# Designing a minibinder for a flavodoxin-like domain

A protein surface that mixes charged side chains, small nonpolar groups and stretches of strand poses a chemical problem. A binder gains by covering nonpolar atoms, but must compensate for each polar group it strips of water. The site considered here, on the flavodoxin-like domain of putative diflavin flavoprotein A 4 from Synechocystis sp., presented such a mixture to a 77-residue minibinder.

Target sequence: VALIYASAYGNTATMARAIAQGLVKAGVAVETINCEIAEPNEIVEAIQACDGFIVGSPTLGSHAPVQIQTALGIVLSSATKTKLAGVFGSYGWSGEAIDLIENKLKDGGYRFGFEAIRIQFSPNLDALDVCTTSGANFA

Starting binder: QPASREIVLLDPEHDRVVRISLADDGSGVRLTSDDPDIPFTARSLRELFEQFVRHFGGRPSFRPALRLLARQVRAQQ

Here is the predicted structure of the unmutated complex.
Amino acid sequence: VALIYASAYGNTATMARAIAQGLVKAGVAVETINCEIAEPNEIVEAIQACDGFIVGSPTLGSHAPVQIQTALGIVLSSATKTKLAGVFGSYGWSGEAIDLIENKLKDGGYRFGFEAIRIQFSPNLDALDVCTTSGANFA
Amino acid sequence: QPASREIVLLDPEHDRVVRISLADDGSGVRLTSDDPDIPFTARSLRELFEQFVRHFGGRPSFRPALRLLARQVRAQQ
Repeated sequence: VALIYASAYGNTATMARAIAQGLVKAGVAVETINCEIAEPNEIVEAIQACDGFIVGSPTLGSHAPVQIQTALGIVLSSATKTKLAGVFGSYGWSGEAIDLIENKLKDGGYRFGFEAIRIQFSPNLDALDVCTTSGANFA
Repeated sequence: QPASREIVLLDPEHDRVVRISLADDGSGVRLTSDDPDIPFTARSLRELFEQFVRHFGGRPSFRPALRLLARQVRAQQ
């Protein structure tokens, strides 16, 4: 599984780690990609190597970060339609980035392994349990 | 420098999550493990995979990690 994320304040990264924990406990190896520092070719390599992918983003100024929009473009052009998809994110007052990613992947024809995880502000322990459980179910 | 990519695995002998960081140190990719019981370092994904096969190839519990690494090596070719 390729777990692709960007995190402005650390909240999305915390969620990503919880999802990865659920995946590995369920017997799936995970490659995590921090889009804020990764080069585009690293994302292509991860997508080519995976059977499923999960995209996570904060919502900043009512939109997804540029790095996530770039990563989503790579997914849509590089991932076969047989790969399982997942979406998660954190938000403040609105979660447009999460909706954007989910809608683009739906339009792309991908199936989803869990309901999109949407956490307002900082994830608490209950939210992290949802992330870990969703990762295990994705497996 | 923080790693842009991590490979996340389960160490079934200790029932814990292992993170293997992939970083570019200017001379190539460097892979380091945060698990003291998996002390591998490597300069390439192929080298890491070969070390895993030598050390864990006979352990079925590490098959998911070996499968992921094999896919990563193929993607580079």

All structures and binding outcomes described here were computed rather than measured. Each round applied changes to the parent, meaning the best design up to that point.

## Round 1: S4F, D15Y, R71F, Q72Y

Aromatic rings replaced the binder's S4 in a loop, D15 in strand 2, and R71 and Q72 in helix 2. The parent had no reliable placement on the target, and hence no assignable contacts. The variant scored just as poorly and was dropped. It, too, could not be placed.

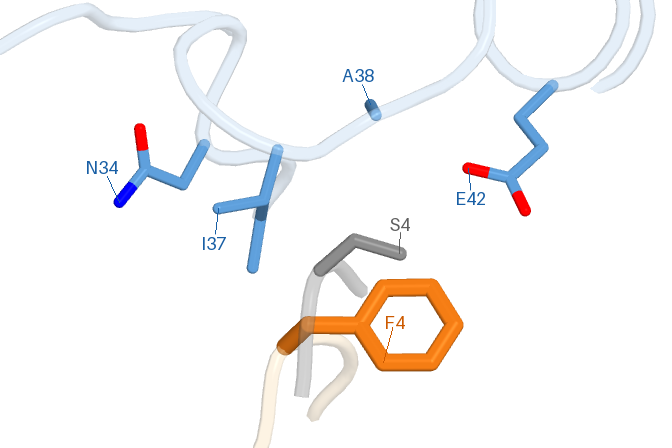
Binder change S4F near target N34, I37, A38 and E42, with the old side chain gray, the new one orange and target residues blue. Here and below, any dashes link polar atoms that lie close in one sampled model; a bond that most other predictions lack is treated as absent in the text.

## Round 2: R5H, E6T, L10M, R16Y

R5, E6 and L10 lay in strand 1 of the still unplaced parent, and R16 in strand 2. Replacing them left the score equally poor. No dependable binding mode emerged, and the parent stayed.

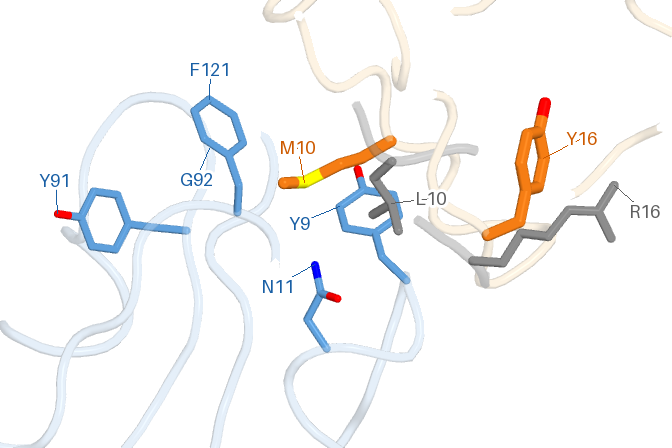
L10M and R16Y with target Y9, N11, Y91, G92 and F121, the old binder overlaid on the new pose.

## Round 3: Q72V

Binder Q72, in helix 2 and without a defined partner, became a compact, nonpolar valine. The result was no better by the score and was set aside. Valine alone did not settle the binder onto the target.

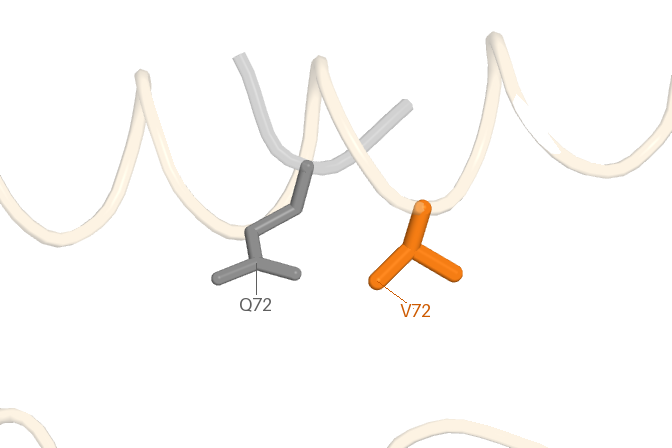
Q72V, with the old binder overlaid on the new pose and no target residue near enough to draw.

## Round 4: S4A, L9F, L22I, Q72V

Q72V returned alongside changes to loop residue S4, strand 1 residue L9 and strand 2 residue L22, none with established contacts. The combination was predicted to stabilize the complex and became the parent.

The binder now had a defined position. Its A4 formed a backbone-to-backbone hydrogen bond with target N34 and rested against I37 and A38. Binder F9 lay against target A29, V72 grazed target E31 and A49, and I22 made no lasting contact. A small alanine may have let the backbones approach, but no single change could be credited.

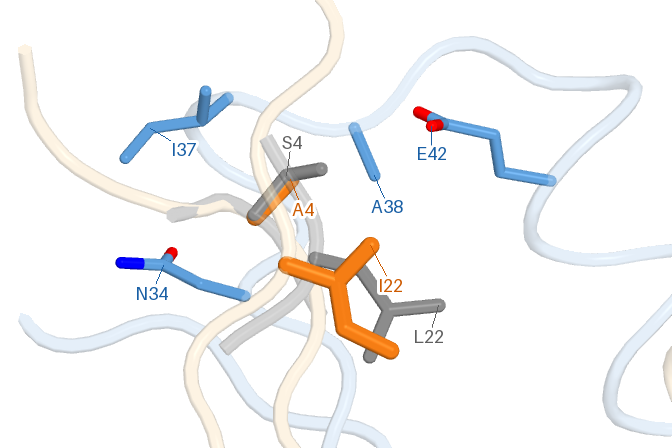
S4A and L22I, shown with target N34, I37, A38 and E42.

## Round 5: Q76S

Binder Q76 in helix 2, which leaned on target E45, was shortened to serine. The variant was slightly superior by the score and was carried forward. Serine only brushed E45, so a smaller side chain may have fitted a little more easily there.

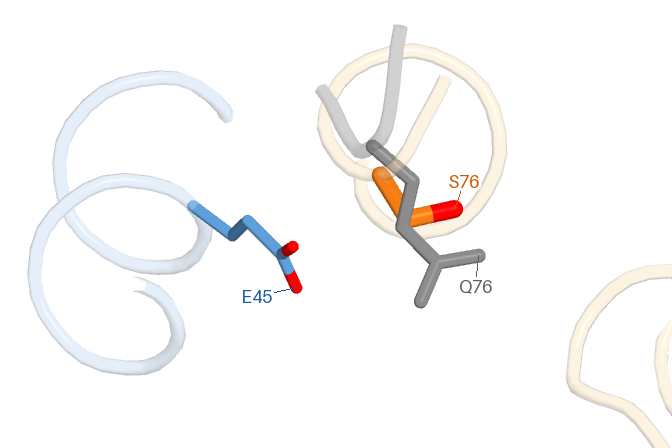
Q76S beside target E45.

## Round 6: A4V, I7L, L68R, S76K

In the parent, loop residue A4 met target N34, I37 and A38, and strand 1 residue I7 met target E31. In helix 2, L68 covered target A29, V30 and E31, while S76 skimmed target E45. Changing all four was predicted to destabilize the complex greatly, and the parent was retained.

The binder could no longer be reliably placed. Valine may have crowded the backbone pairing, or arginine may have brought charge into a nonpolar contact, but these effects were not separated.

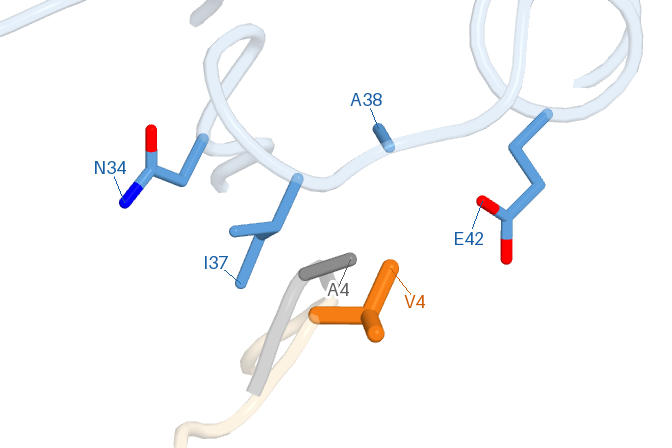
A4V among target N34, I37, A38 and E42.

## Round 7: L10Y, V17I

Binder L10 in strand 1 rested on target V24 and K25, and V17 in strand 2 shared V24. Enlarging both left the score about level, and neither change was kept.

Tyrosine held the same partners, while isoleucine also reached target Q21. Elsewhere, binder F9 settled against target A29, and binder D24 met target E42 but approached the similarly negative E39. Repulsion may have offset the added packing.

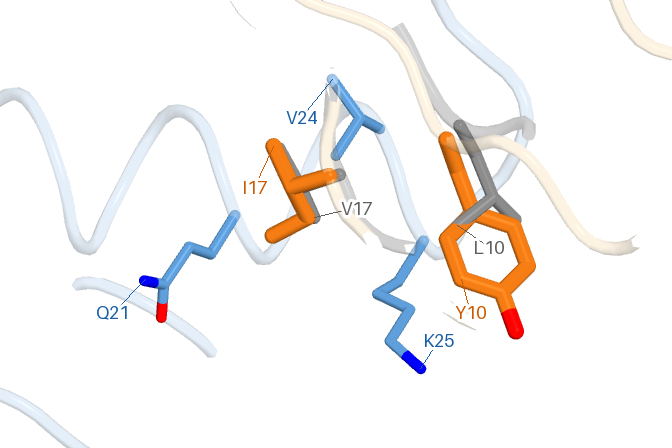
L10Y and V17I with target Q21, V24 and K25.

## Round 8: A3I, V72W

Larger side chains replaced the binder's loop residue A3, which lightly touched target N34 and I37, and helix 2 residue V72, which grazed target E31 and A49. This pair proved inferior by the score and was discarded.

Isoleucine kept alanine's light contacts. Tryptophan packed against and hydrogen-bonded to target E31, and binder R5 and R71 gained salt bridges to target E42 and E31, respectively. However, binder P2, A4 and R5 lost their respective packing on target I37, A38 and I33. The loosened N-terminal segment plausibly cost more than the new bonds repaid.

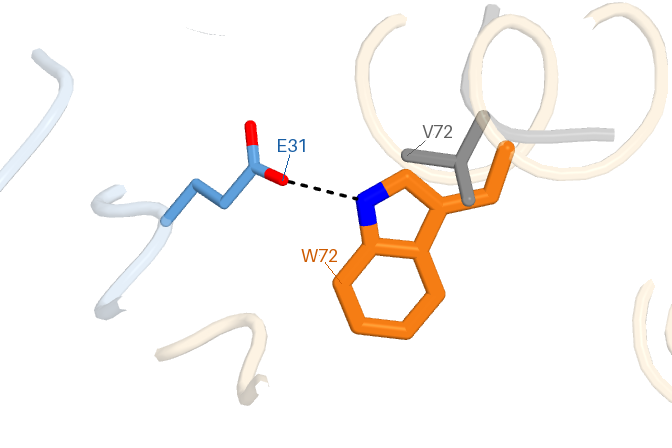
V72W beside target E31, with the old binder overlaid on the new pose.

## Round 9: Q1G, L10Y, L66I

Binder L10, against target V24 and K25, again became tyrosine. Terminal Q1 and helix 2 residue L66, neither in steady contact with the target, changed with it. Together they were predicted to stabilize the complex, giving a new parent.

Y10 kept leucine's partners, and G1 and I66 found none. The contacts did not explain the gain.

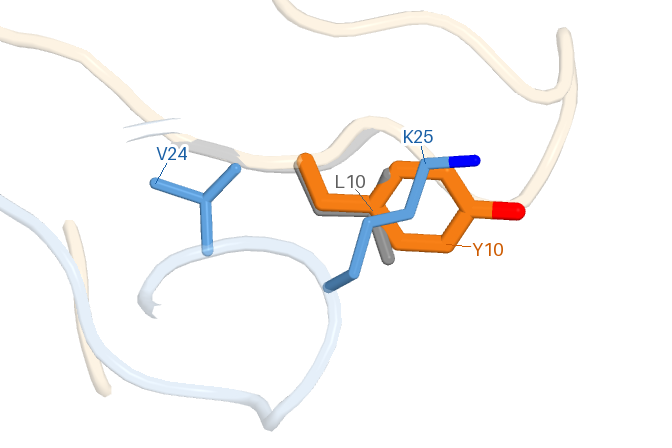
L10Y against target V24 and K25.

## Round 10: F9L, L48A, S76Q

In this parent, strand 1 residue F9 only skimmed target V24 and A29, helix 1 residue L48 had no regular target partner, and S76 lay against target E45. Replacing them made little difference to the score, so the parent stood.

Leucine kept just a light touch on V24, and glutamine still met E45. These positions seemed tolerant, although opposing effects could have cancelled.

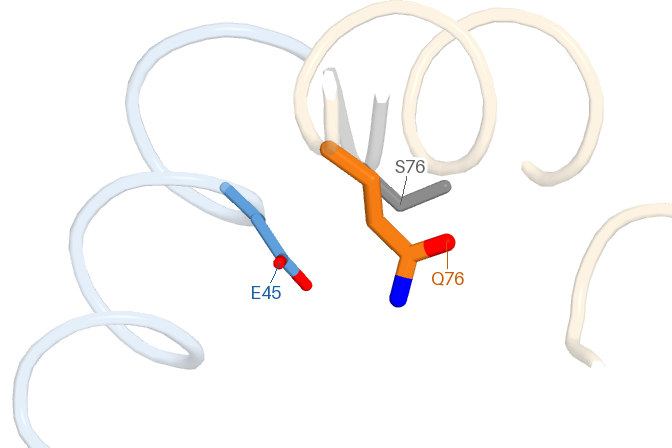
S76Q next to target E45.

## Round 11: A3M, R71F

Methionine replaced binder A3, which brushed target I37. Phenylalanine replaced helix 2 residue R71, which lay on target A49 and formed a salt bridge with D51. By the score the variant was far inferior, and it was rejected.

F71 retained A49 but had no charge to pair with D51, and M3 grazed target E42. Binder A4 lost its backbone bond to target N34, while P2 and R5 lost packing on target I37 and I33. Either the missing salt bridge or the disturbed N-terminus could have been responsible.

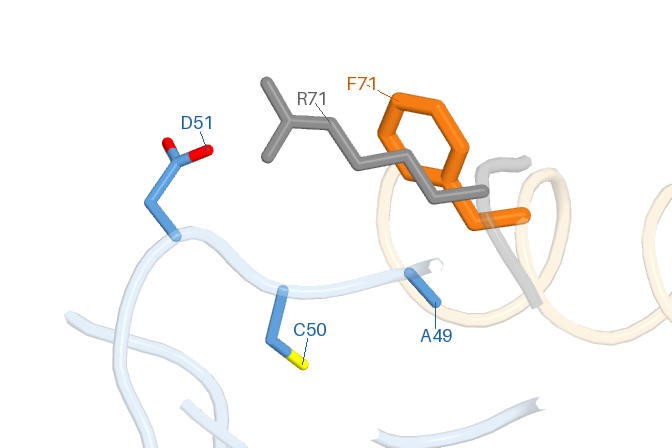
R71F with target A49, C50 and D51.

## Round 12: A42G, H55K

Neither binder A42 in strand 4 nor H55 in helix 1 consistently touched the target. Their replacement was predicted to stabilize the complex slightly, and both changes were kept.

The new residues also stayed off the interface, although binder F9 gained packing on target A29. Any benefit was probably indirect.

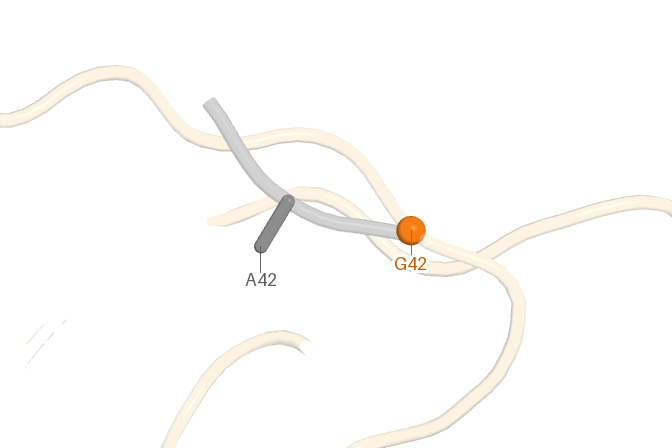
A42G, with no target residue close enough to draw.

## Round 13: V17I, A23H, G26A

Binder V17 rested on target V24, whereas A23 in the same strand and G26 in a loop had no lasting target contacts. The changes were roughly neutral by the score and were not adopted.

I17 again added target Q21. Binder P64 gained packing on target G27, but F9 lost it on target A29. Binder D24 and R71 also neared like charges, target E42 and K83, so gains and penalties may have balanced.

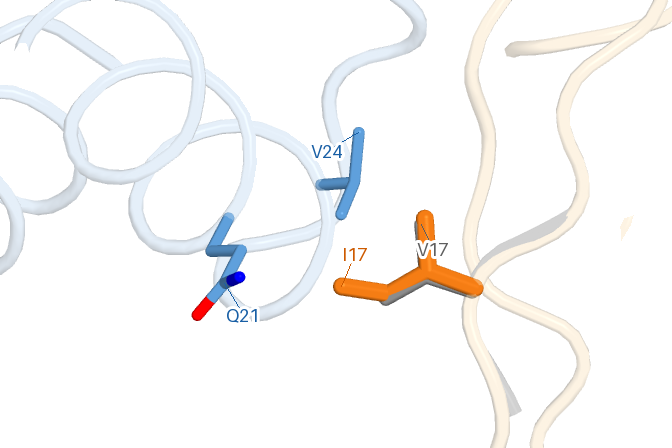
V17I with target Q21 and V24.

## Round 14: P2T

Threonine replaced the binder's loop residue P2, which lightly touched target I37. The change was predicted to destabilize the complex and was dropped. T2 made the same faint contact, leaving the loss unexplained, though proline's ring may have helped restrain the loop.

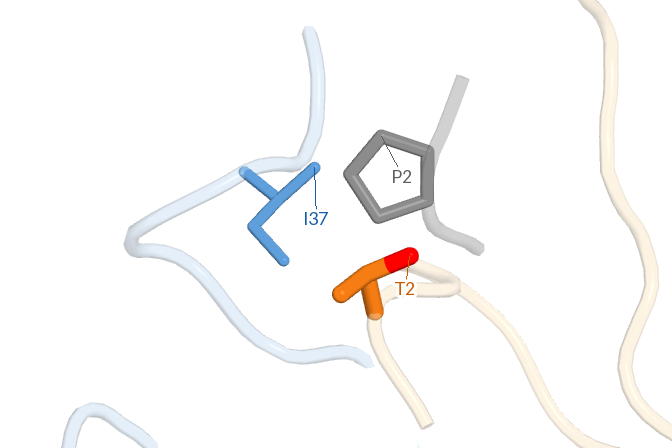
P2T near target I37.

## Round 15: P64I

Binder P64 in helix 2, which skimmed target G27 and A29, became isoleucine. This design was inferior by the score, and the parent remained.

I64 pressed against target V28 and A29, but binder L68 lost its packing on target E31. The bulkier residue, or the loss of proline's rigidity, may have shifted the helix.

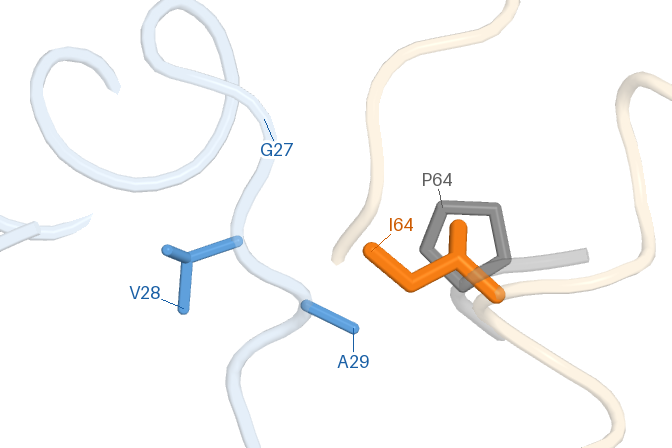
P64I with target G27, V28 and A29.

## Round 16: V72S

Serine replaced binder V72, in light contact with target E31 and A49. The prediction was a destabilized complex, so valine stayed.

Serine grazed the same residues, but binder I7 lost packing on target E31, and binder R71 approached the positive target K83. Valine's modest nonpolar bulk may have helped position its neighbors.

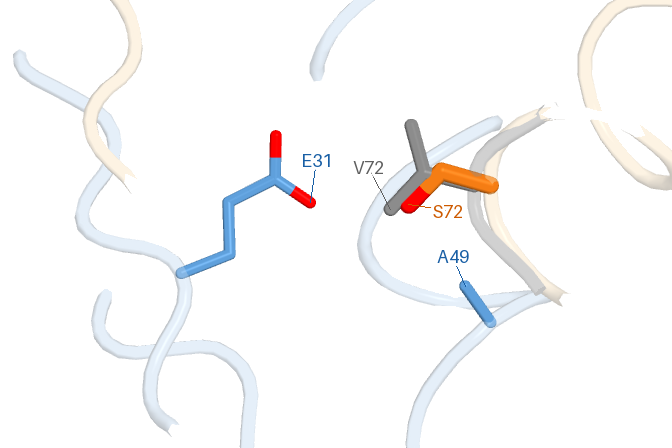
V72S near target E31 and A49.

## Round 17: Y10Q

Binder Y10, lying across target V24 and K25, became glutamine. The variant came out inferior by the score and was not kept.

Q10 held V24 but lost K25. Leucine and tyrosine had each reached both, suggesting that a broad nonpolar surface suited the valine and the hydrocarbon part of the lysine.

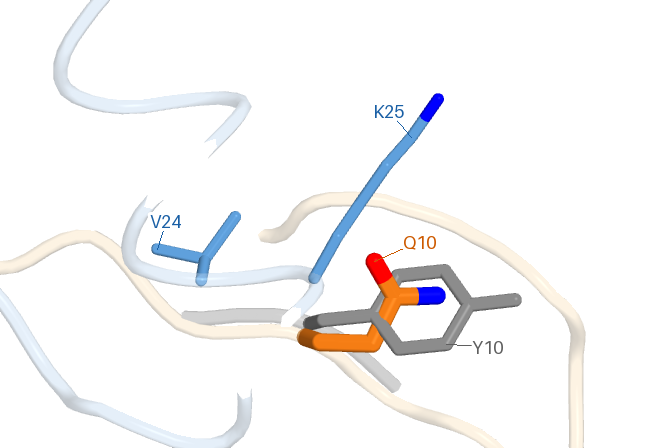
Y10Q with target V24 and K25.

## The resulting design

The best design was the parent established in round 12, carrying Q1G, S4A, L9F, L10Y, L22I, A42G, H55K, L66I, Q72V and Q76S. It was far superior to the start by the score, and its interface was predicted with moderate confidence.

Final binder: GPAAREIVFYDPEHDRVVRISIADDGSGVRLTSDDPDIPFTGRSLRELFEQFVRKFGGRPSFRPAIRLLARVVRASQ

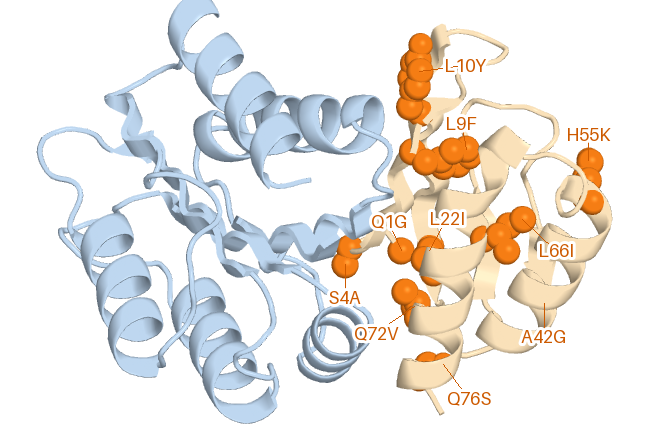
The whole final complex, with the target pale blue, the binder pale orange and side chains that differ from the start as orange spheres.

## What this target wanted from a binder

The predictions favored backbone pairing along a target strand, with binder A4, E6 and V8 hydrogen-bonded to target N34, T32 and V30. A small residue at binder position 4 accompanied this arrangement, and proline was preferred to threonine at position 2.

Packing flanked the pairing. Binder V8, Y10 and V17 gathered around target V24, with position 10 favoring a large aromatic or aliphatic group that also reached K25. Binder I7, F9 and L68 covered the target stretch from A29 to E31, apparently supported by a compact nonpolar residue at position 72. Arginines matched the acidic surface, binder R5 pairing with target E31 and E45 and binder R71 with target D51. Serine held a slight edge over glutamine at binder position 76.

The predictions disfavored glutamine at binder position 10, isoleucine at 64 and serine at 72. Combinations that enlarged positions 3 or 4 while also charging position 68, neutralizing 71 or enlarging 72 fared poorly too, although the blame could not be divided. Extra contacts brought no predicted benefit when they came with nearby like charges or loosened existing packing.